Researcher: The target is the Type II secretion system protein GspE N-terminal domain-containing protein from Eneladusvirus BF.

Target sequence: MTTIIVTRNTNIGSINELIELINKHGSENVTIKSMYNLLSSSNCSVQELYNLLQVLNSESAGVLINNILDDNRLYNKVLENSEFTETQINEHLYDIAVAKKAHIQNVRTSTTIEQLNKLAEANIAPLYYVEVLPVIDLPFIQKYGEQMDLLGVVRNSRNPAVVAFAQNLLNNKE

Starting minibinder: QSKRPPTDAEIEAAAALILAEAKRRFPDSADGLYKEVKKMVRAELPNASPSTVAFTSEDIIEKVLANIERRRRAQ

In silico complex, binder last:
């Protein structure tokens, strides 16, 4: 009955302990700050990071990945603290980087609205650069417009309904 | 205008408002706290990045948890 929320103040000794807490309490009850703090302060292997990302829901995994990739010190710390050879490190980091880069690239190259919706629902990474895609339709921008570059939509879209909706959101400040 | 990331002042104002509401709704239990606070932050700061939403939410959550603990110790 009582919900336990794991925060940066929770005493967590290892990535494996963090994974156990996520499995026990759910990733909705484990803060990104607790994960980031542990990764920054410990000798996390690339395999441990991969295992952590696998147990997170898509939203939490996406936020954590973005923070790791945007923090050169943490990224390099993960590389330096690995117990793997340089070749093995590159393979594991390639898999992590490939997952994020593949998501971003798949979004950028989507040729159908069905594929784009599937990628947006997975939420592995932010919807970077979607505003230049000709496949964007009214339902898509109605659902995801708050995550999109609306000025980019207005400039690039040839769909009048999409442009009108984007302009309305830009004009309508709540 | 609506695309611009929130300023630090806007984030602080939103956080103060949401904290008061979260303490009211979650005085003794953290059930659903994370999800509801994140929803409130997204509503108040629609142009905030996912990282800003996550970290702002988590700062609020920590304060609500401290309030729950303070109330429990007072019993």
């Amino acid at each position: 009955m009582t919900t336990i929320i794991v925060t940066r103040n929770t005493n967590i000794g290892s990535i494996n302990e963090l994974i156990e807490l996520i499995n026990k309490h759910g990733s909705e009850n484990v803060t990104i700050k607790s994960m980031y703090n542990l990764l920054s302060s410990s000798n996390c292997s690339v395999q441990e990071l991969y295992n952590l990302l696998q147990v997170l829901n898509s939203e939490s995994a996406g936020v954590l990945i973005n923070n790791i990739l945007d923090d050169n010190r943490l990224y390099n710390k993960v590389l330096e603290n690995s117990e793997f050879t340089e070749t093995q490190i590159n393979e594991h980091l390639y898999d992590i980087a490939v997952a994020k880069k593949a998501h971003i690239q798949n979004v950028r190259t989507s040729t159908t609205i069905e594929q784009l919706n599937k990628l947006a629902e997975a939420n592995i990474a932010p919807l970077y650069y979607v505003e230049v895609l000709p496949v964007i339709d009214l339902p898509f921008i109605q659902k995801y417009g708050e995550q999109m570059d609306l000025l980019g939509v207005v400039r690039n879209s040839r769909n009048p309904a999409v442009v009108a909706f984007a302009q309305n959101l830009l004009n309508n400040k709540e | 205008q609506s695309k611009r990331p929130p300023t630090d002042a806007e984030i602080e104002a939103a956080a103060a408002l949401i904290l008061a509401e979260a303490k009211r709704r979650f005085p003794d239990s953290a059930d659903g706290l994370y999800k509801e606070v994140k929803k409130m932050v997204r509503a108040e700061l629609p142009n905030a990045s996912p990282s800003t939403v996550a970290f702002t939410s988590e700062d609020i959550i920590e304060k609500v948890l401290a309030n729950i603990e303070r109330r429990r110790r007072a019993q």

Modeller: Every structure and binding outcome here is a prediction from a modelled interface, not a measurement.

Researcher: What do E58G and E62D do to the binder?

Modeller: Predicted binding is weaker. In the starting design's helix 3, E58 lies against target T31, I32 and K33, hydrogen bonding to the backbone of I32 and K33. E62 touches target T7 and forms a salt bridge with R8. Glycine removes a side chain and aspartate shortens one, so either could matter, but the variant's placement is too uncertain to tell.

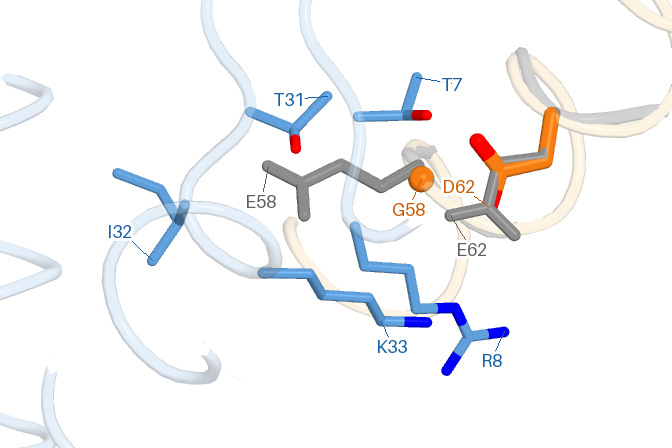
E58G and E62D are laid onto the earlier pose near target T7, R8 and T31 to K33, with old side chains gray, new ones orange and target residues blue. Dashes in these pictures mark polar contacts in a single prediction; a bond that most other predictions lack is treated as absent in the text.

Researcher: What about Q1E, F55M and E62V?

Modeller: This candidate scores level with the starting design. Position 1 makes no lasting contact either way. F55 rests on target I32, K33 and N67, while methionine keeps only K33. Valine gives up the salt bridge to target R8, but binder E58 gains a hydrogen bond to R8's backbone amid other shifts, which may compensate.

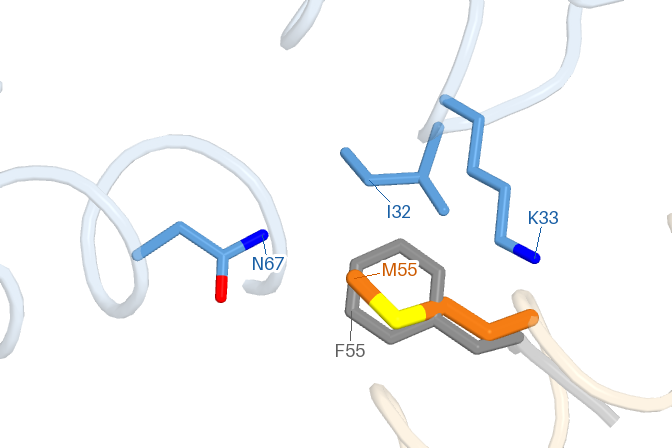
F55M is shown with target I32, K33 and N67.

Researcher: And E58Q with I61E?

Modeller: The calculation disfavors the pair and finds no reliable pose. Glutamine removes the charge from a backbone-bonding side chain, while I61E puts a charge where helix 3 meets the target's hydrophobic I5. Either could be costly.

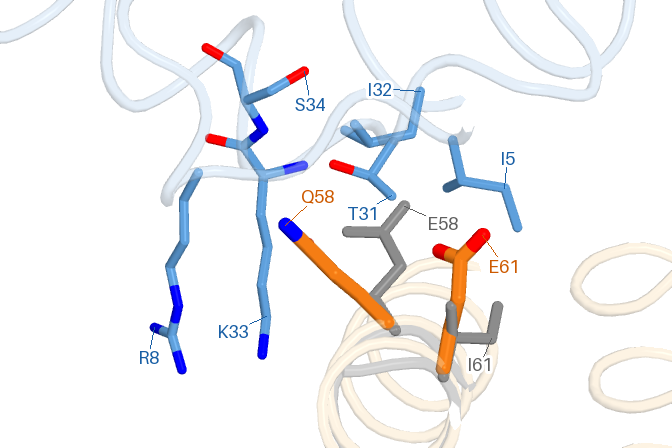
E58Q and I61E are laid onto the earlier pose near target I5, R8 and T31 to S34.

Researcher: How do L33F, K35R and P50A fare?

Modeller: They are predicted to diminish binding. L33, in helix 2, sits against target I5, whereas K35 only grazes target E28 and P50 grazes V63. A bulkier ring might fit poorly beside I5, but without a dependable pose that is a guess.

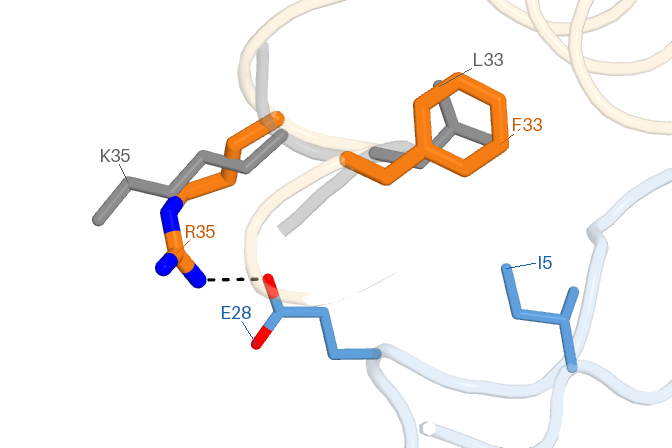
K35R and L33F appear with target I5 and E28.

Researcher: What happens with S2N and Y34M?

Modeller: Predicted binding is much stronger, and this candidate becomes the current lead. Y34, in helix 2, contacts target E28 and T31. Methionine keeps those and also reaches I5, plausibly because a flexible hydrophobic chain settles in better than a rigid ring. Position 2 has no steady contact before or after, though its contribution is not tested separately.

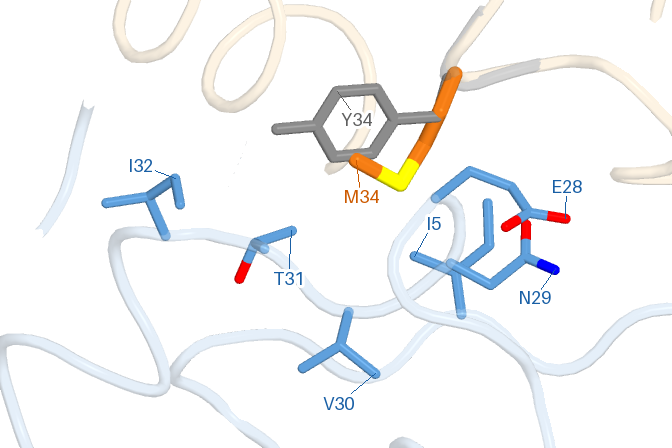
Y34M is shown with target I5 and E28 to I32.

Researcher: Building on that, what do R42K and I61T give?

Modeller: Predicted binding is essentially unchanged, so neither is kept. Lysine preserves helix 2's salt bridge to target E59, and threonine still touches target I5, although binder E62 loses some packing against R8. Both positions seem to tolerate a replacement that does the same job.

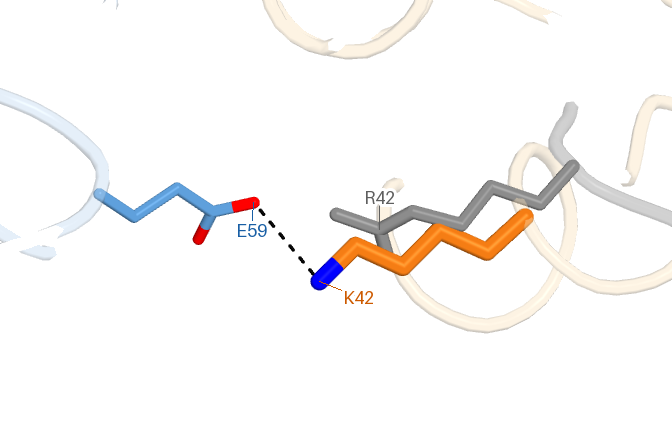
R42K is shown with target E59.

Researcher: And D31Y with L65V?

Modeller: That candidate scores far below the current lead. The binder's loop residue D31 hydrogen bonds to target T3, including its backbone, while tyrosine only brushes it. Valine at 65 still meets target I5 but has less reach. The lost hydrogen bonds are the visible difference, though either substitution may contribute.

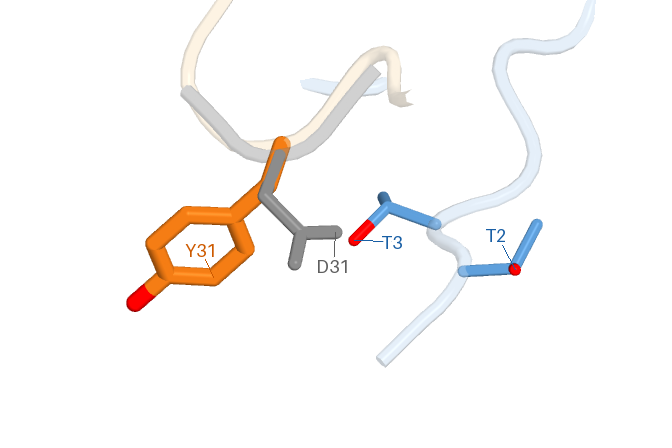
D31Y appears beside target T2 and T3.

Researcher: What about S29T and A30L in the same loop?

Modeller: Predicted binding is weaker. Threonine loses serine's faint contact with target T2. Leucine keeps alanine's contact with target I5 and adds T3, but binder D31 loses its hydrogen bond to the T3 backbone. The added bulk may nudge the loop out of position.

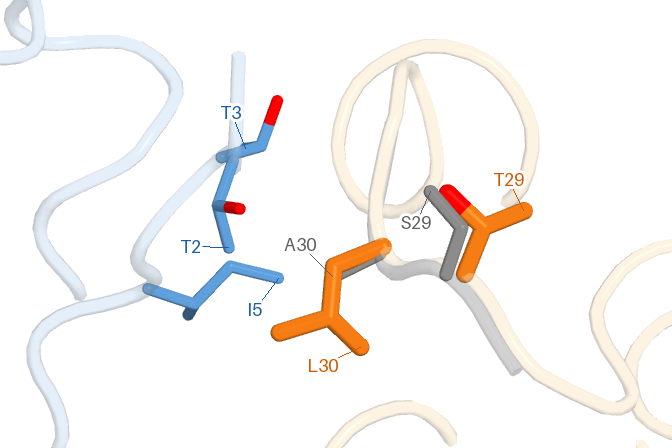
A30L and S29T are shown with target T2, T3 and I5.

Researcher: How does M34I with E62D compare?

Modeller: It is strongly disfavored by the calculation, and no trustworthy pose emerges. Isoleucine branches close to the backbone and may not fit against target I5, E28 and T31 as methionine does. Aspartate may fall short of target R8, although valine at 62 was tolerated in another combination without that salt bridge.

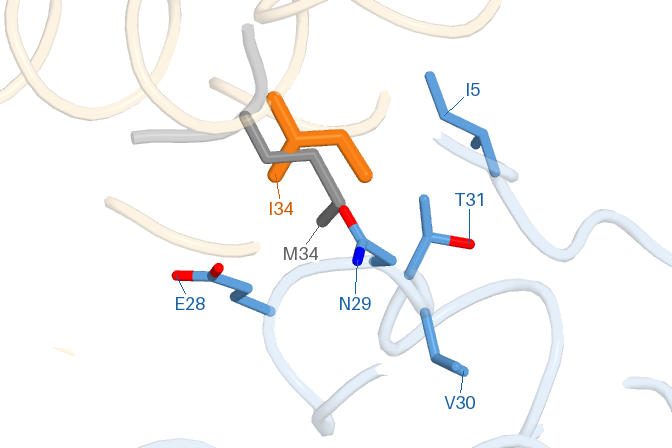
M34I is shown with target I5 and E28 to T31.

Researcher: What follows from R42A, E62R and L65E?

Modeller: They are predicted to diminish binding sharply. Alanine cannot pair with target E59, arginine would face the target's positive R8, and glutamate replaces a hydrophobic partner of I5. Each is a plausible liability, but the pose is unresolved and their effects cannot be separated.

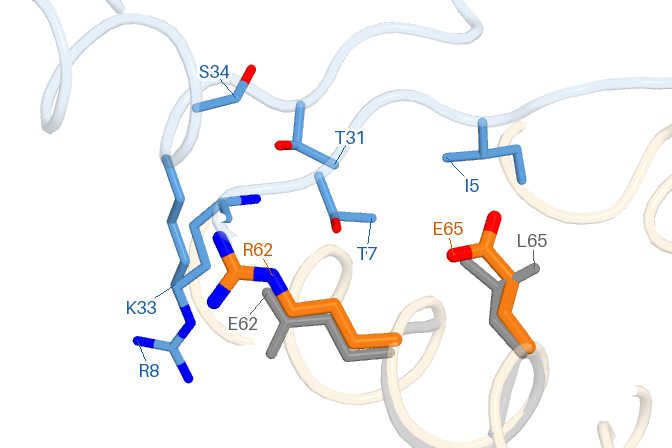
E62R and L65E are laid onto the earlier pose near target I5, T7, R8, T31, K33 and S34.

Researcher: And A30P, P50D and F55E?

Modeller: This candidate scores above the current lead and replaces it. Proline keeps the contact with target I5 and may stiffen the binder's loop. Otherwise the contacts explain little: D50 lies near the target's similarly charged E59, and E55 trades phenylalanine's packing on I32, K33 and N67 for a glancing contact with K33. All three carry forward, though each need not be helping.

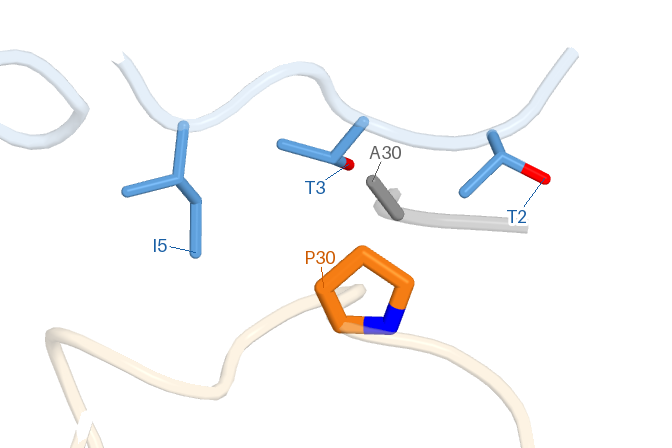
A30P is shown with target T2, T3 and I5.

Researcher: What do P5N, E55M and L65E do from there?

Modeller: Predicted binding is much weaker. Methionine restores packing against target I32 and K33, while N5 loses proline's slight contact with target Y129. E65 leaves target I5, as do binder P30 and M34, and binder D31 loses a hydrogen bond to T3. The charge at 65 may unsettle the whole hydrophobic cluster.

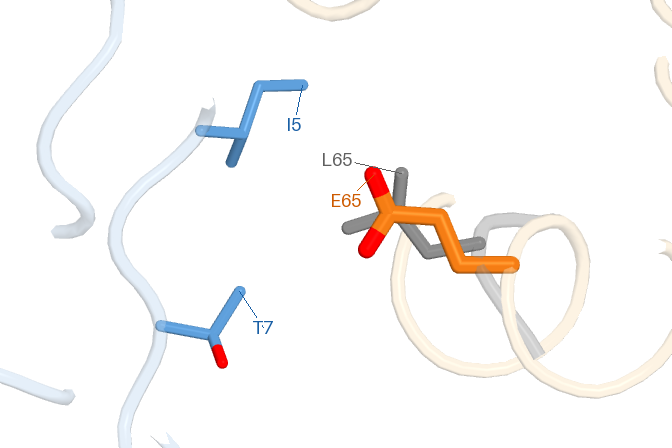
L65E appears with target I5 and T7.

Researcher: What about P30D, D31E and L33W?

Modeller: The calculation disfavors them. E31 still hydrogen bonds to target T3, but no longer to its backbone. Tryptophan stays on target I5, while D30 and binder L65 both lose contact with it. A charge and a large ring together probably disturb the fit around I5.

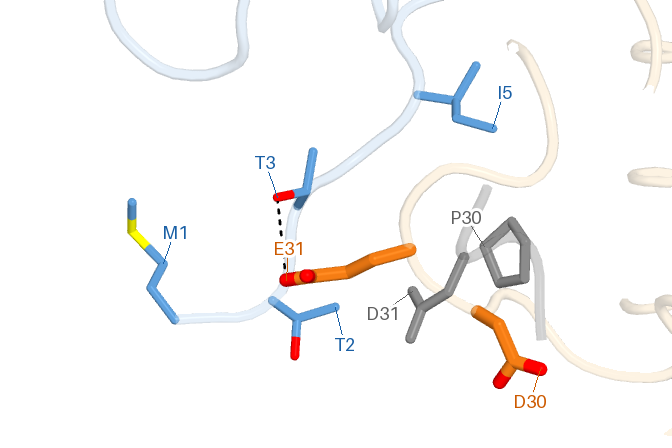
D31E and P30D are shown with target M1, T2, T3 and I5.

Researcher: How do M34L and N47G fare?

Modeller: They are predicted to boost binding, giving a new current lead. The contacts do not show why. Leucine touches target I5, E28 and T31 more lightly than methionine and loses N29, and binder D31 loses its bond to the T3 backbone. Position 47 has no steady target contact either way. Leucine's helical preference or glycine's freedom in a loop might help the binder's own fold.

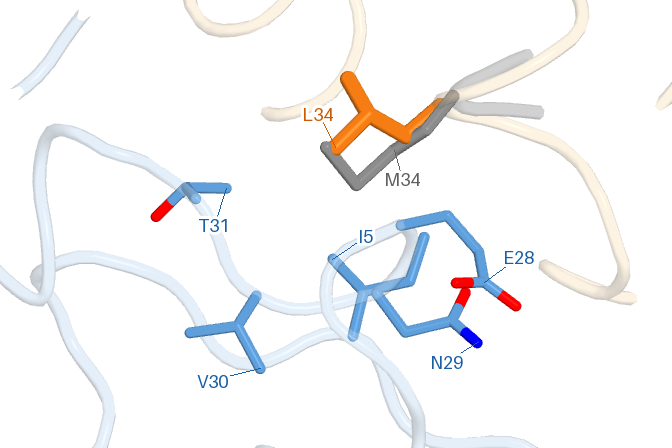
M34L is shown with target I5 and E28 to T31.

Researcher: And N2S with A54I?

Modeller: The pair scores far below the current lead. Position 2 still makes no lasting contact. A54, in helix 3, rests on target V63, and isoleucine also reaches I32 and E59, but binder S51 loses its hydrogen bond to target N66. The larger side chain may wedge the helix away, though an effect from N2S cannot be excluded.

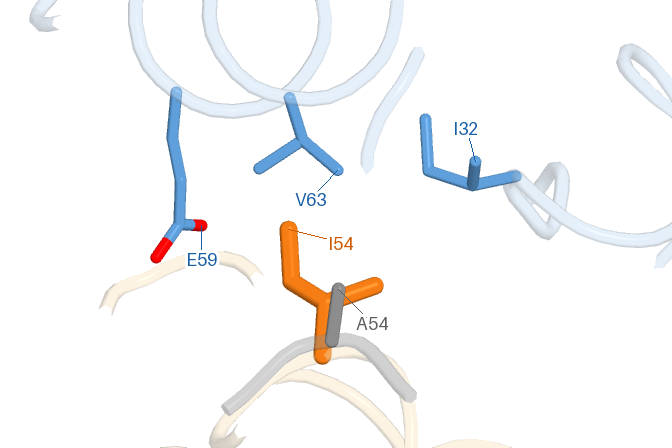
A54I appears with target I32, E59 and V63.

Researcher: What about D31E with E58D?

Modeller: Predicted binding is much weaker. Position 31 only skims target T3 in both forms. D58 keeps the backbone hydrogen bonds to target I32 and K33 but stops packing against I32. Binder L34 and A54 gain contacts with target N29 and I32 respectively, so the shorter side chain may force a less favorable seating, although D31E could share the cost.

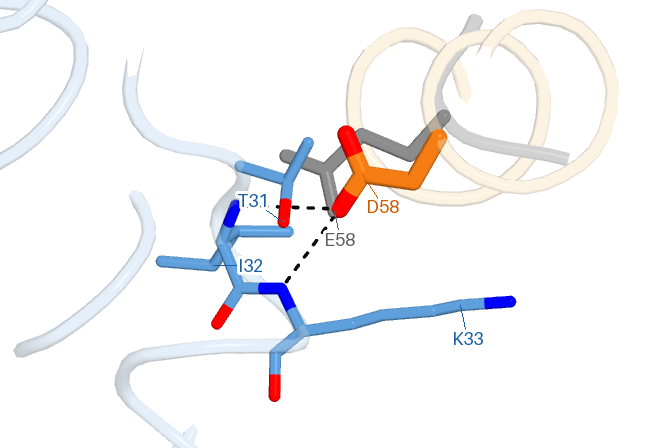
E58D is shown with target T31, I32 and K33.

Researcher: Which design is best overall?

Modeller: The one carrying S2N, A30P, Y34L, N47G, P50D and F55E. It scores far above the start, and its interface is confidently predicted.

Final sequence: QNKRPPTDAEIEAAAALILAEAKRRFPDSPDGLLKEVKKMVRAELPGASDSTVAETSEDIIEKVLANIERRRRAQ

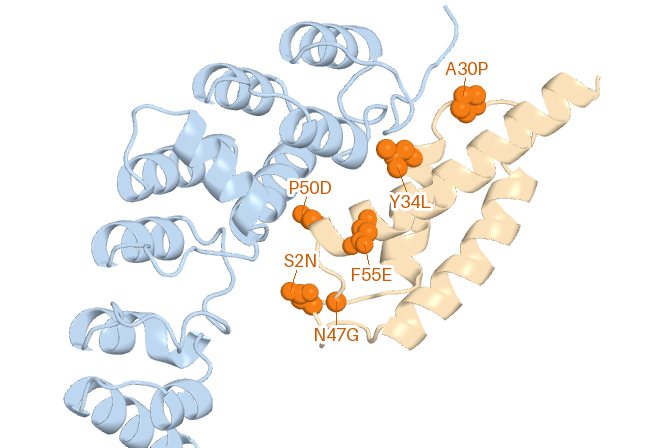
The final complex shows the target in pale blue, the binder in pale orange and side chains that differ from the start as orange spheres.

Researcher: What does this target want from a binder?

Modeller: The predictions favor a compact, uncharged cluster around target I5, formed by binder P30, L33, I61 and L65, with leucine or methionine nearby at 34. They also favor glutamate at 58, bonding to the backbone of target I32 and K33, and aspartate at 31 beside target T3. Every candidate that alters either scores lower, though always alongside other substitutions.

Complementary charges complete the modelled interface: binder K38 and R42 pair with target E59, D59 with K33, and E62 with R8, although that last bridge appears replaceable. A small residue at 54 suits target V63 and seems to let binder S51 bond to N66, while position 55 need not be aromatic.

The calculations argue against charges at 30, 61 or 65, large rings at 31 or 33, shortening the glutamates at 58 and 62, and extra bulk at 54. Added contacts alone do not ensure stronger predicted binding, particularly when an existing hydrogen bond is lost.